# Tuning a minibinder against glutathione-dependent peroxiredoxin

The starting design is a 91-residue minibinder that lays two helices against a largely helical patch of its target, glutathione-dependent peroxiredoxin. Every structure and outcome here is computed, with nothing measured in a laboratory.

Target sequence: MALAAGDTVPDVQLMTPTADGPKPVQSATALGSGTVVLFGVPGAFTPACSDTHLPGFVLRADELKQKGVDTVACTAANDAFVLGAWAEARNVGDSVLMLADGNAEFATAAGLDMDGSKFGLGTRSKRYAAIVKDGVVQWIGVEDVPSSVDVSGVESVLKQL

Starting design: HETEAQARRRRQRKIRKLLRFLKMQSEGLVRYIRDLIQHIKDFDAQRGRGEASAEDEADFRAGVAAYIEEITQIIKEMAQAVELIQELKAQ

Predicted structure:
Amino acid sequence: MALAAGDTVPDVQLMTPTADGPKPVQSATALGSGTVVLFGVPGAFTPACSDTHLPGFVLRADELKQKGVDTVACTAANDAFVLGAWAEARNVGDSVLMLADGNAEFATAAGLDMDGSKFGLGTRSKRYAAIVKDGVVQWIGVEDVPSSVDVSGVESVLKQL
Amino acid sequence: HETEAQARRRRQRKIRKLLRFLKMQSEGLVRYIRDLIQHIKDFDAQRGRGEASAEDEADFRAGVAAYIEEITQIIKEMAQAVELIQELKAQ
Repeated sequence: MALAAGDTVPDVQLMTPTADGPKPVQSATALGSGTVVLFGVPGAFTPACSDTHLPGFVLRADELKQKGVDTVACTAANDAFVLGAWAEARNVGDSVLMLADGNAEFATAAGLDMDGSKFGLGTRSKRYAAIVKDGVVQWIGVEDVPSSVDVSGVESVLKQL
Repeated sequence: HETEAQARRRRQRKIRKLLRFLKMQSEGLVRYIRDLIQHIKDFDAQRGRGEASAEDEADFRAGVAAYIEEITQIIKEMAQAVELIQELKAQ
């Protein structure tokens, strides 16, 4: 069953990119206190992720925080080295916390995995955005079409706050 | 409590970040426009070979619409960034 409002987020190990290399963090810890806006993308460096989805959240991160969001986080089924390089290339700074789900464990446990094998991508995440409060999903928008940024975009999230 | 000098430096750092954002988004915009043009050229060639079914025509139109939606979103984000820069400069 796909993650829905009222659900507790899965607890799996994710990796954070840091200056000292990837560091582990449990998803229950990263997402478990305060209000977190979590968005999931099919993959770093892919067009919609790089050109609209991530940039939208970077641009509006201060506005989200003014509305009570403590953390804006991005997850993708890429390793932390890839997510770190992507964050640098997109000049993310401290606006968005990168949570590498390199084995797709979070996506799979959340029922938000998708089969990217036809495009040589392996198991990837669907495109989505969620508002999580103290580890419990308050709202989630999942794209029907992985290349679309609509219900999962920052504008949709802002409407829910 | 932030001093006036600290506030000015903070505003300048934010403006520089927004200018870098605009540069990156403008580069993305160019890529999307090039891709749209190539998508059109590719389909025109397919059509010219007599290889474009009614279903292919519908798929082509949907693809063009998707490109236009992405281009429109990039432009909106760039406009929002410009507005933020103008607000910061007015402080």

On binder helix 1, F21 rests on target P55 and L59, while Q25 hydrogen-bonds to target R90 and the backbone of target D51. Binder R31 forms a salt bridge with that aspartate, and binder Y32 lies against it. Helix 2 meets target T52 through binder E70 and Q73. Each step makes its substitutions in the running best, initially this binder.

## Step 1: K14→E and E77→R

Should K14→E and E77→R go into affinity maturation? No; together they are predicted to undermine binding.

Binder K14 forms a salt bridge with target D62, while binder E77 skims the target surface around T52 and G56. The variant has no reliable pose. Repulsion from D62 is plausible, but neither charge reversal can be blamed alone.

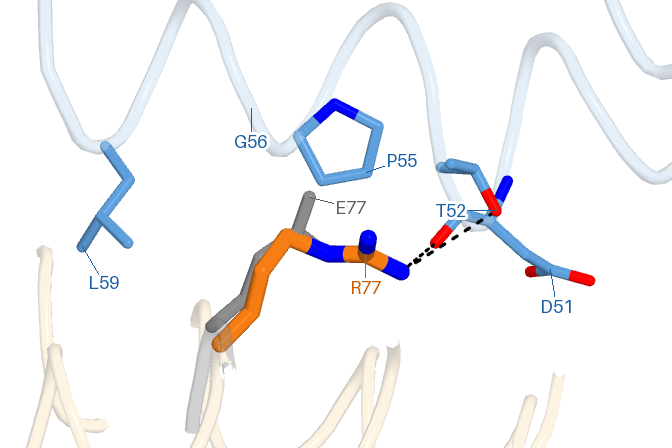
E77→R near target D51, T52, P55, G56 and L59, with the old side chain gray, the new one orange and target residues blue. Dashes in these pictures mark polar contacts in a single prediction; the text goes by what most predictions agree on, which may be fewer bonds.

## Step 2: I74→H

Is I74→H likely to harm binding? Yes, it is predicted to be harmful.

On helix 2, I74 only grazes target D51 and T52. With histidine, the binder cannot be placed with confidence. A polar ring may fit this space less well than a branched aliphatic group.

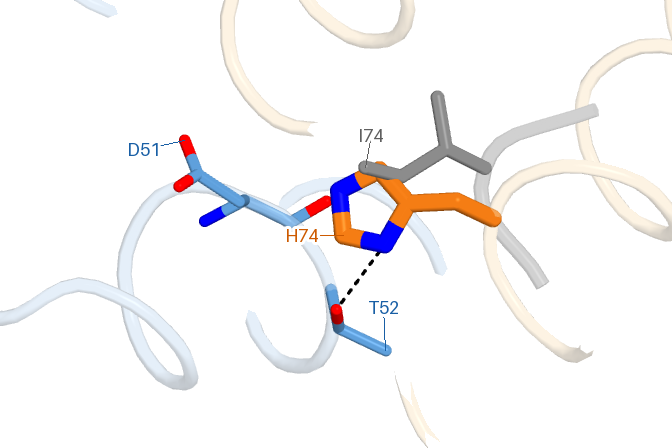
I74→H beside target D51 and T52.

## Step 3: F21→Y

Does F21→Y enhance binding? No, it reduces predicted binding.

The phenylalanine lies on target P55 and L59, and the tyrosine variant has no dependable pose. The added hydroxyl may lack a hydrogen-bond partner on this nonpolar patch.

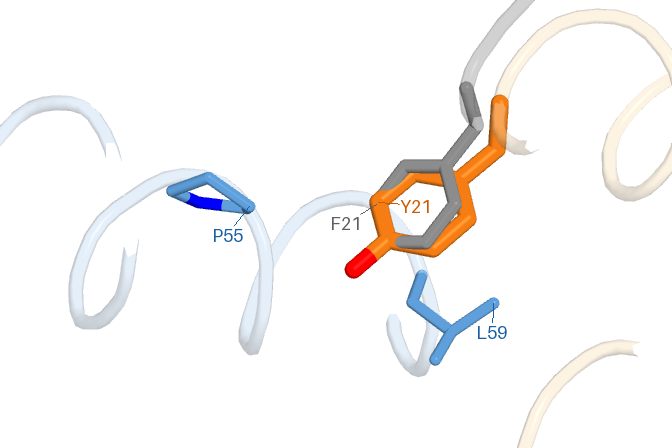
F21→Y beside target P55 and L59.

## Step 4: R20→P

Does R20→P compromise recognition of the target? Yes, recognition is expected to suffer.

Binder R20 leans on target N91; with proline, the binder's placement becomes uncertain. Proline lacks the backbone hydrogen-bond donor a helix needs, so it probably distorts helix 1.

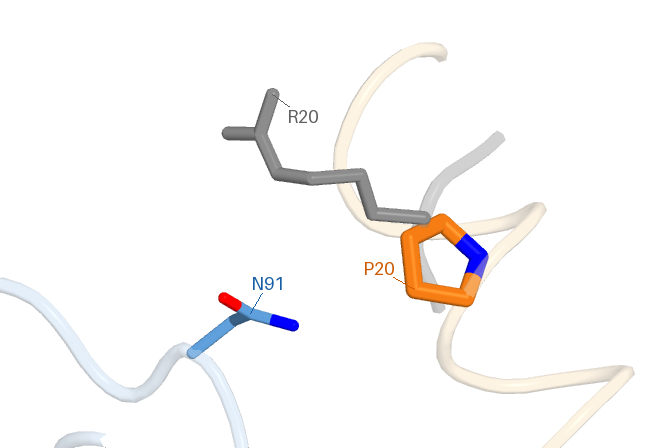
R20→P beside target N91.

## Step 5: Y32→N

Should Y32→N go into affinity maturation? Yes; it is predicted to boost binding greatly, and the variant becomes the running best.

Tyrosine merely lies against target D51, whereas asparagine hydrogen-bonds to it. A small amide probably suits the carboxylate better than a bulky ring. Binder E70 also settles against target T52, although it now sits near the like charge of D51.

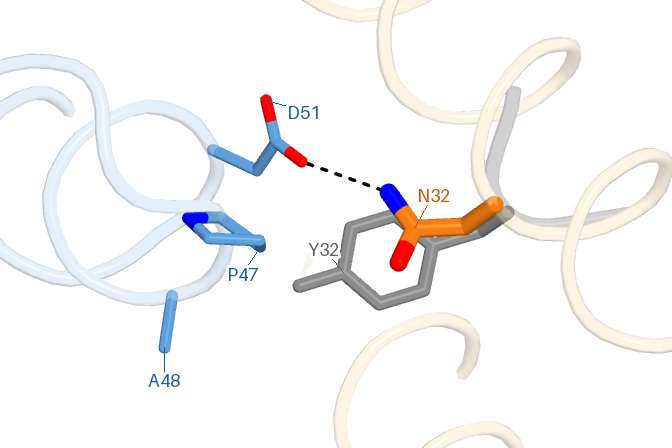
Y32→N with target P47, A48 and D51.

## Step 6: A81→L

Is A81→L likely to harm binding? Yes, the predicted harm is large.

Binder A81, on helix 2, makes only glancing contact with target L59. Leucine yields no trustworthy pose, suggesting too little room for a larger side chain.

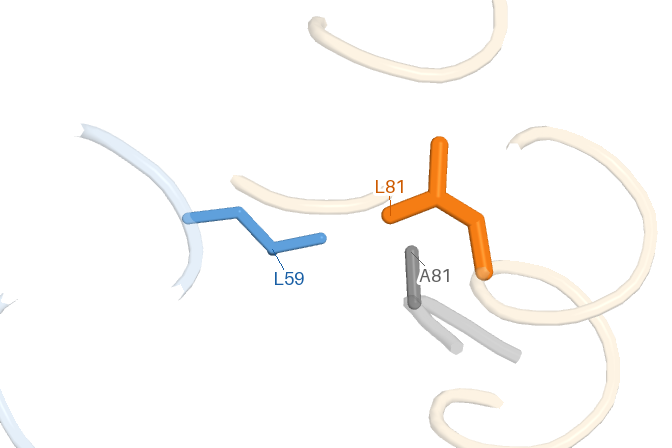
A81→L beside target L59.

## Step 7: R31→Q

Does the R31→Q variant enhance binding? No, modelled binding weakens.

Binder R31 pairs with target D51 while sitting near the positive target R90. Glutamine keeps no lasting target contact, and binder E70 loses its hydrogen bond to target T52. The salt bridge seems worth the nearby repulsion.

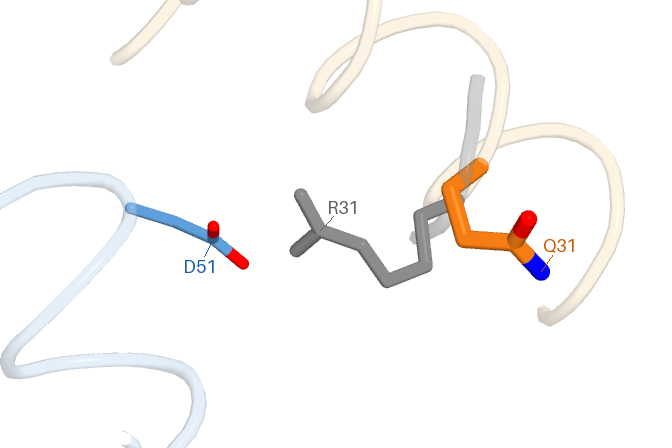
R31→Q beside target D51.

## Step 8: F21→Y

Does F21→Y compromise recognition now that the binder carries N32? Yes, predicted recognition is severely compromised.

The ring's fit on target P55 and L59 again gives way to an uncertain pose. Losses in two backgrounds strengthen the inference that this patch disfavors the hydroxyl.

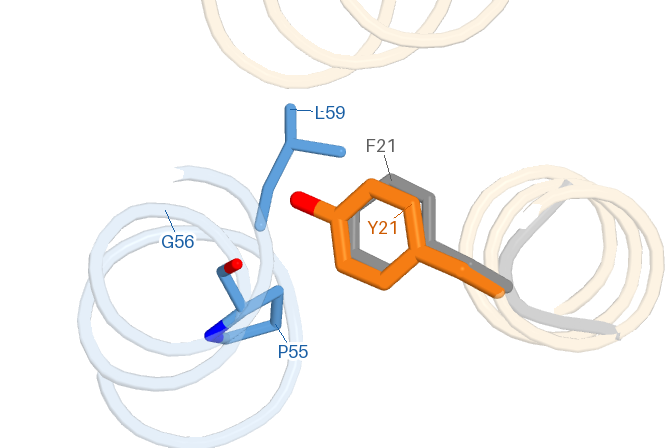
F21→Y, laid onto the earlier design's pose, with target P55, G56 and L59.

## Step 9: M24→R

Does M24→R belong in affinity maturation? No; it is expected to undermine binding badly.

From helix 1, M24 spans target R90 and N91. Arginine keeps only the R90 contact, perhaps at the cost of bringing positive charges together. Binder Q80 gains contact with target L59, but binder K17 loses its hydrogen bond to target S95.

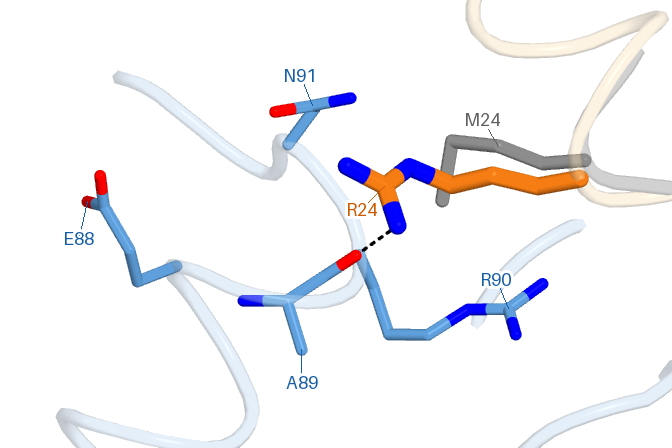
M24→R with target E88, A89, R90 and N91.

## Step 10: A81→I

Is A81→I likely to be harmful? Yes, computed binding falls sharply.

Alanine just reaches target L59, and isoleucine, like leucine, leaves the complex without a reliable pose. The same result from two differently branched side chains points toward size as the problem.

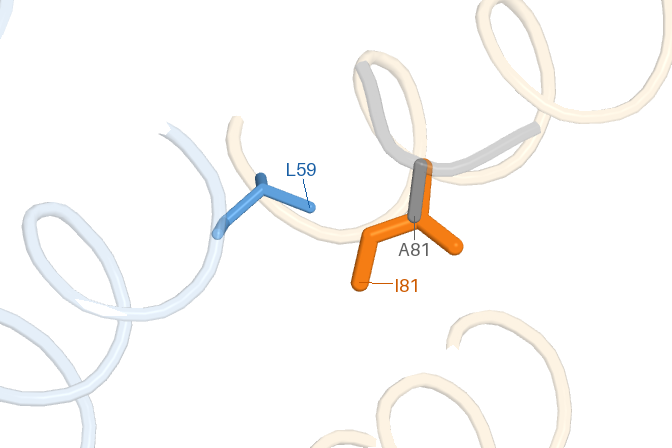
A81→I beside target L59.

## Step 11: N32→F

Does N32→F enhance binding? No, it greatly reduces predicted binding.

Phenylalanine rests against target P47 and D51 but gives up asparagine's hydrogen bond to D51. Binder E70 also stops packing against target T52. Both aromatic residues trail asparagine here, suggesting that a compact hydrogen-bond donor matters more than added surface.

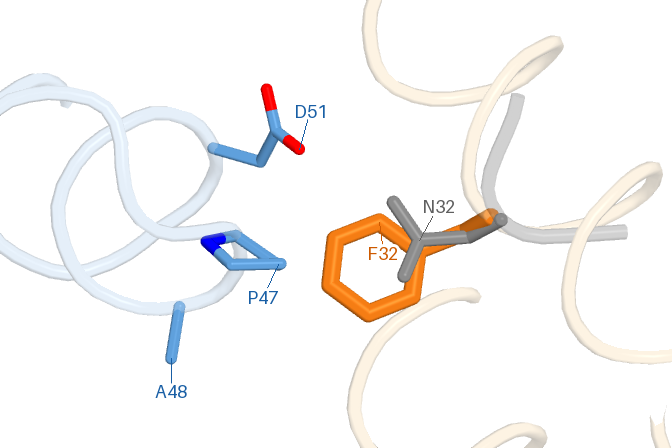
N32→F with target P47, A48 and D51.

## Step 12: L18→R

Does L18→R compromise recognition? Yes, modelled recognition is much poorer.

On helix 1, leucine brushes target L59, and arginine only brushes target L59 and D62. Binder A81 moves against L59, while binder E70 and I74 lose their hold on target T52. Leucine may help keep the two helices aligned.

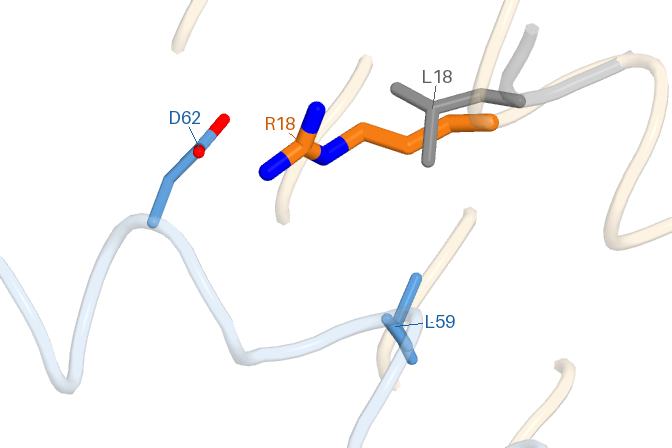
L18→R beside target L59 and D62.

## Step 13: R20→Y

Should R20→Y go into affinity maturation? No; it is predicted to weaken binding.

In the running best, R20 hardly reaches target N91. Tyrosine makes fuller contact there, while the hydrogen bond from binder K17 to target S95 disappears. These contacts do not clearly explain the loss.

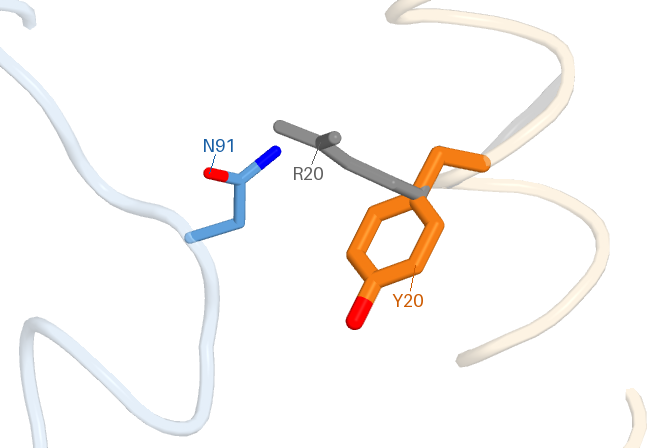
R20→Y beside target N91.

## Step 14: Q73→F and L84→S

Are Q73→F and L84→S likely to harm binding? Yes, the pair is predicted to be very harmful.

On helix 2, Q73 contacts target T52 and L84 covers target L59. The variant cannot be placed reliably. Phenylalanine may crowd its site, or serine may forfeit a nonpolar contact; the two effects cannot be separated.

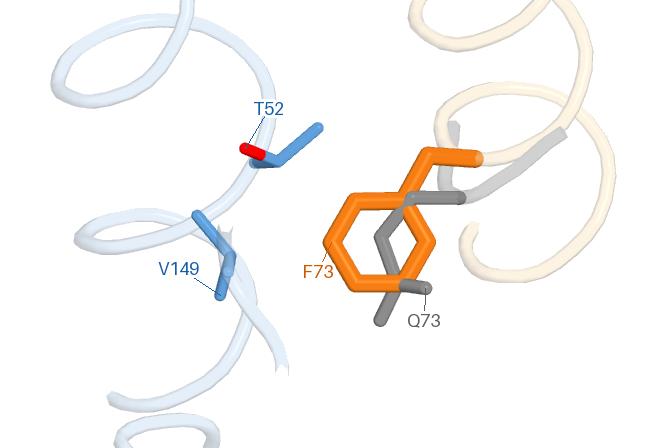
Q73→F beside target T52 and V149.

## Step 15: E77→L

Does E77→L enhance binding? Yes, predicted binding improves, making this the running best.

Glutamate lies against target T52, and leucine extends that contact to target G56. Glycine leaves a hollow on the helix surface that probably suits a nonpolar side chain. Binder Q73 gains a hydrogen bond to the backbone of target V149, though binder K17 loses its bond to target S95.

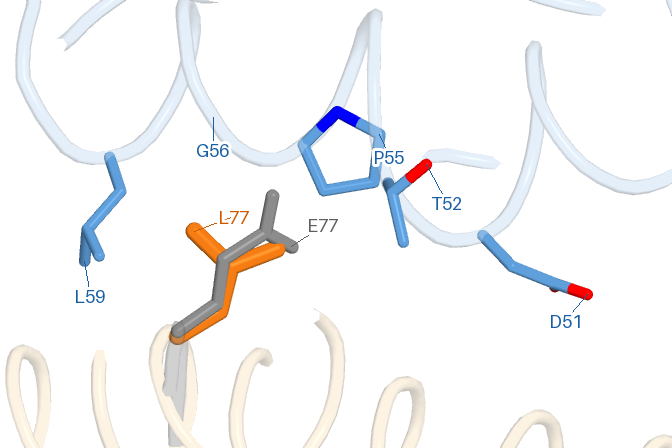
E77→L with target D51, T52, P55, G56 and L59.

## Step 16: R20→M

Does R20→M compromise recognition? No, predicted recognition is about the same, and the running best keeps R20.

Arginine now both touches and hydrogen-bonds to target N91. Methionine preserves the packing alone, suggesting that this hydrogen bond adds little and another flexible side chain can serve.

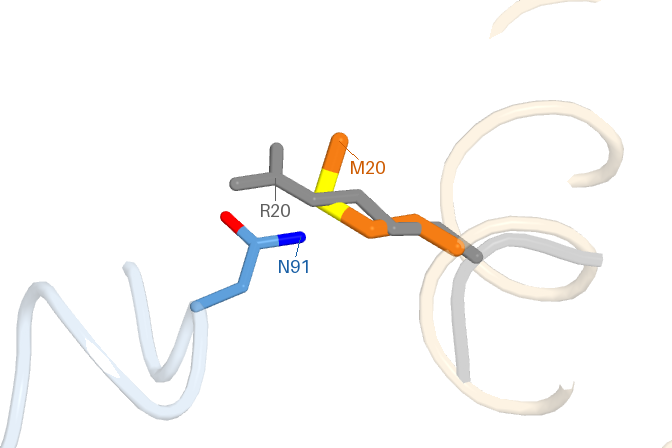
R20→M beside target N91.

## Step 17: I74→Y

Should I74→Y enter affinity maturation? No; it is expected to undermine binding severely.

Isoleucine now rests on target D51. Tyrosine keeps that contact and adds a hydrogen bond, but binder R20 leaves target N91 and binder Q25 slips off target P55. The larger ring may displace helix 1, consistent with histidine's poor showing here.

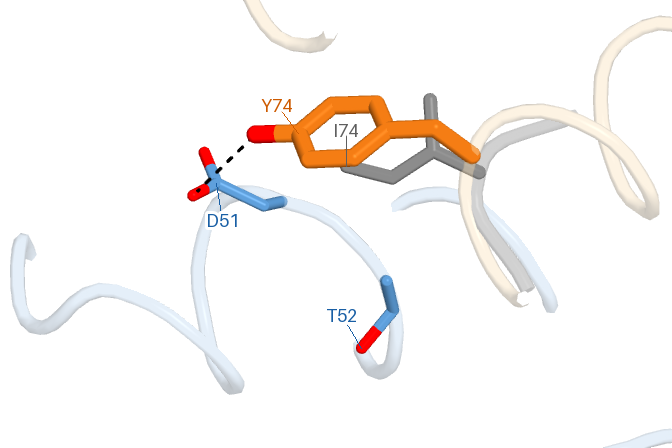
I74→Y beside target D51 and T52.

## Step 18: E70→I and Q73→N

Are E70→I and Q73→N likely to harm binding? No, the pair is predicted to be beneficial and joins the running best.

Binder I70 gives up glutamate's hydrogen bond to target T52 but removes a negative charge near target D51, and extends packing from target A48 and T52 to P47. The shorter N73 keeps target T52 and releases target V149, while binder E69 gains hydrogen bonds to target S148 and the V149 backbone. Charge relief may help, but neither substitution earns the credit alone.

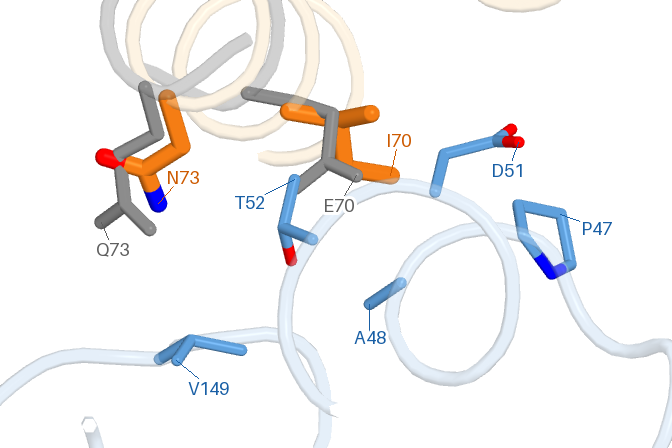
E70→I and Q73→N with target P47, A48, D51, T52 and V149.

## The resulting design

The overall best carries Y32→N, E70→I, Q73→N and E77→L, and is predicted to bind far better than the start.

Final design: HETEAQARRRRQRKIRKLLRFLKMQSEGLVRNIRDLIQHIKDFDAQRGRGEASAEDEADFRAGVAAYIEIITNIIKLMAQAVELIQELKAQ

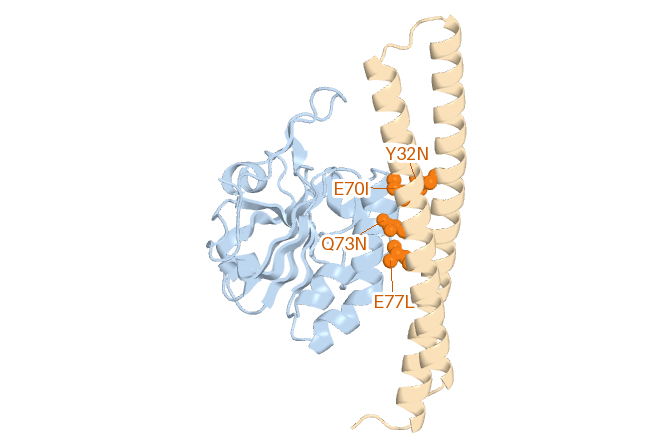
The final complex, with the target pale blue, the binder pale orange and side chains that differ from the start as orange spheres.

## What this target wants from a binder

Around target D51, the predictions favor a salt bridge from binder R31 and a compact hydrogen-bond donor at binder position 32. Binder Q25, never varied, links the D51 backbone to target R90.

Along the neighboring surface, they favor nonpolar side chains of the appropriate size: binder F21 on target P55 and L59, binder L77 across target T52, P55 and G56, and binder M24 against target R90. Binder I70, paired with N73, is also preferred, as is keeping binder L18, I74 and the small A81. Binder L84 covers target L59, though its contribution is not isolated.

The predictions disfavor rings at binder positions 32 and 74, a hydroxyl on the ring at 21, arginine at 18 or 24, and bulk at 81. Binder position 20 accepts flexible arginine or methionine, but proline and tyrosine are best avoided there.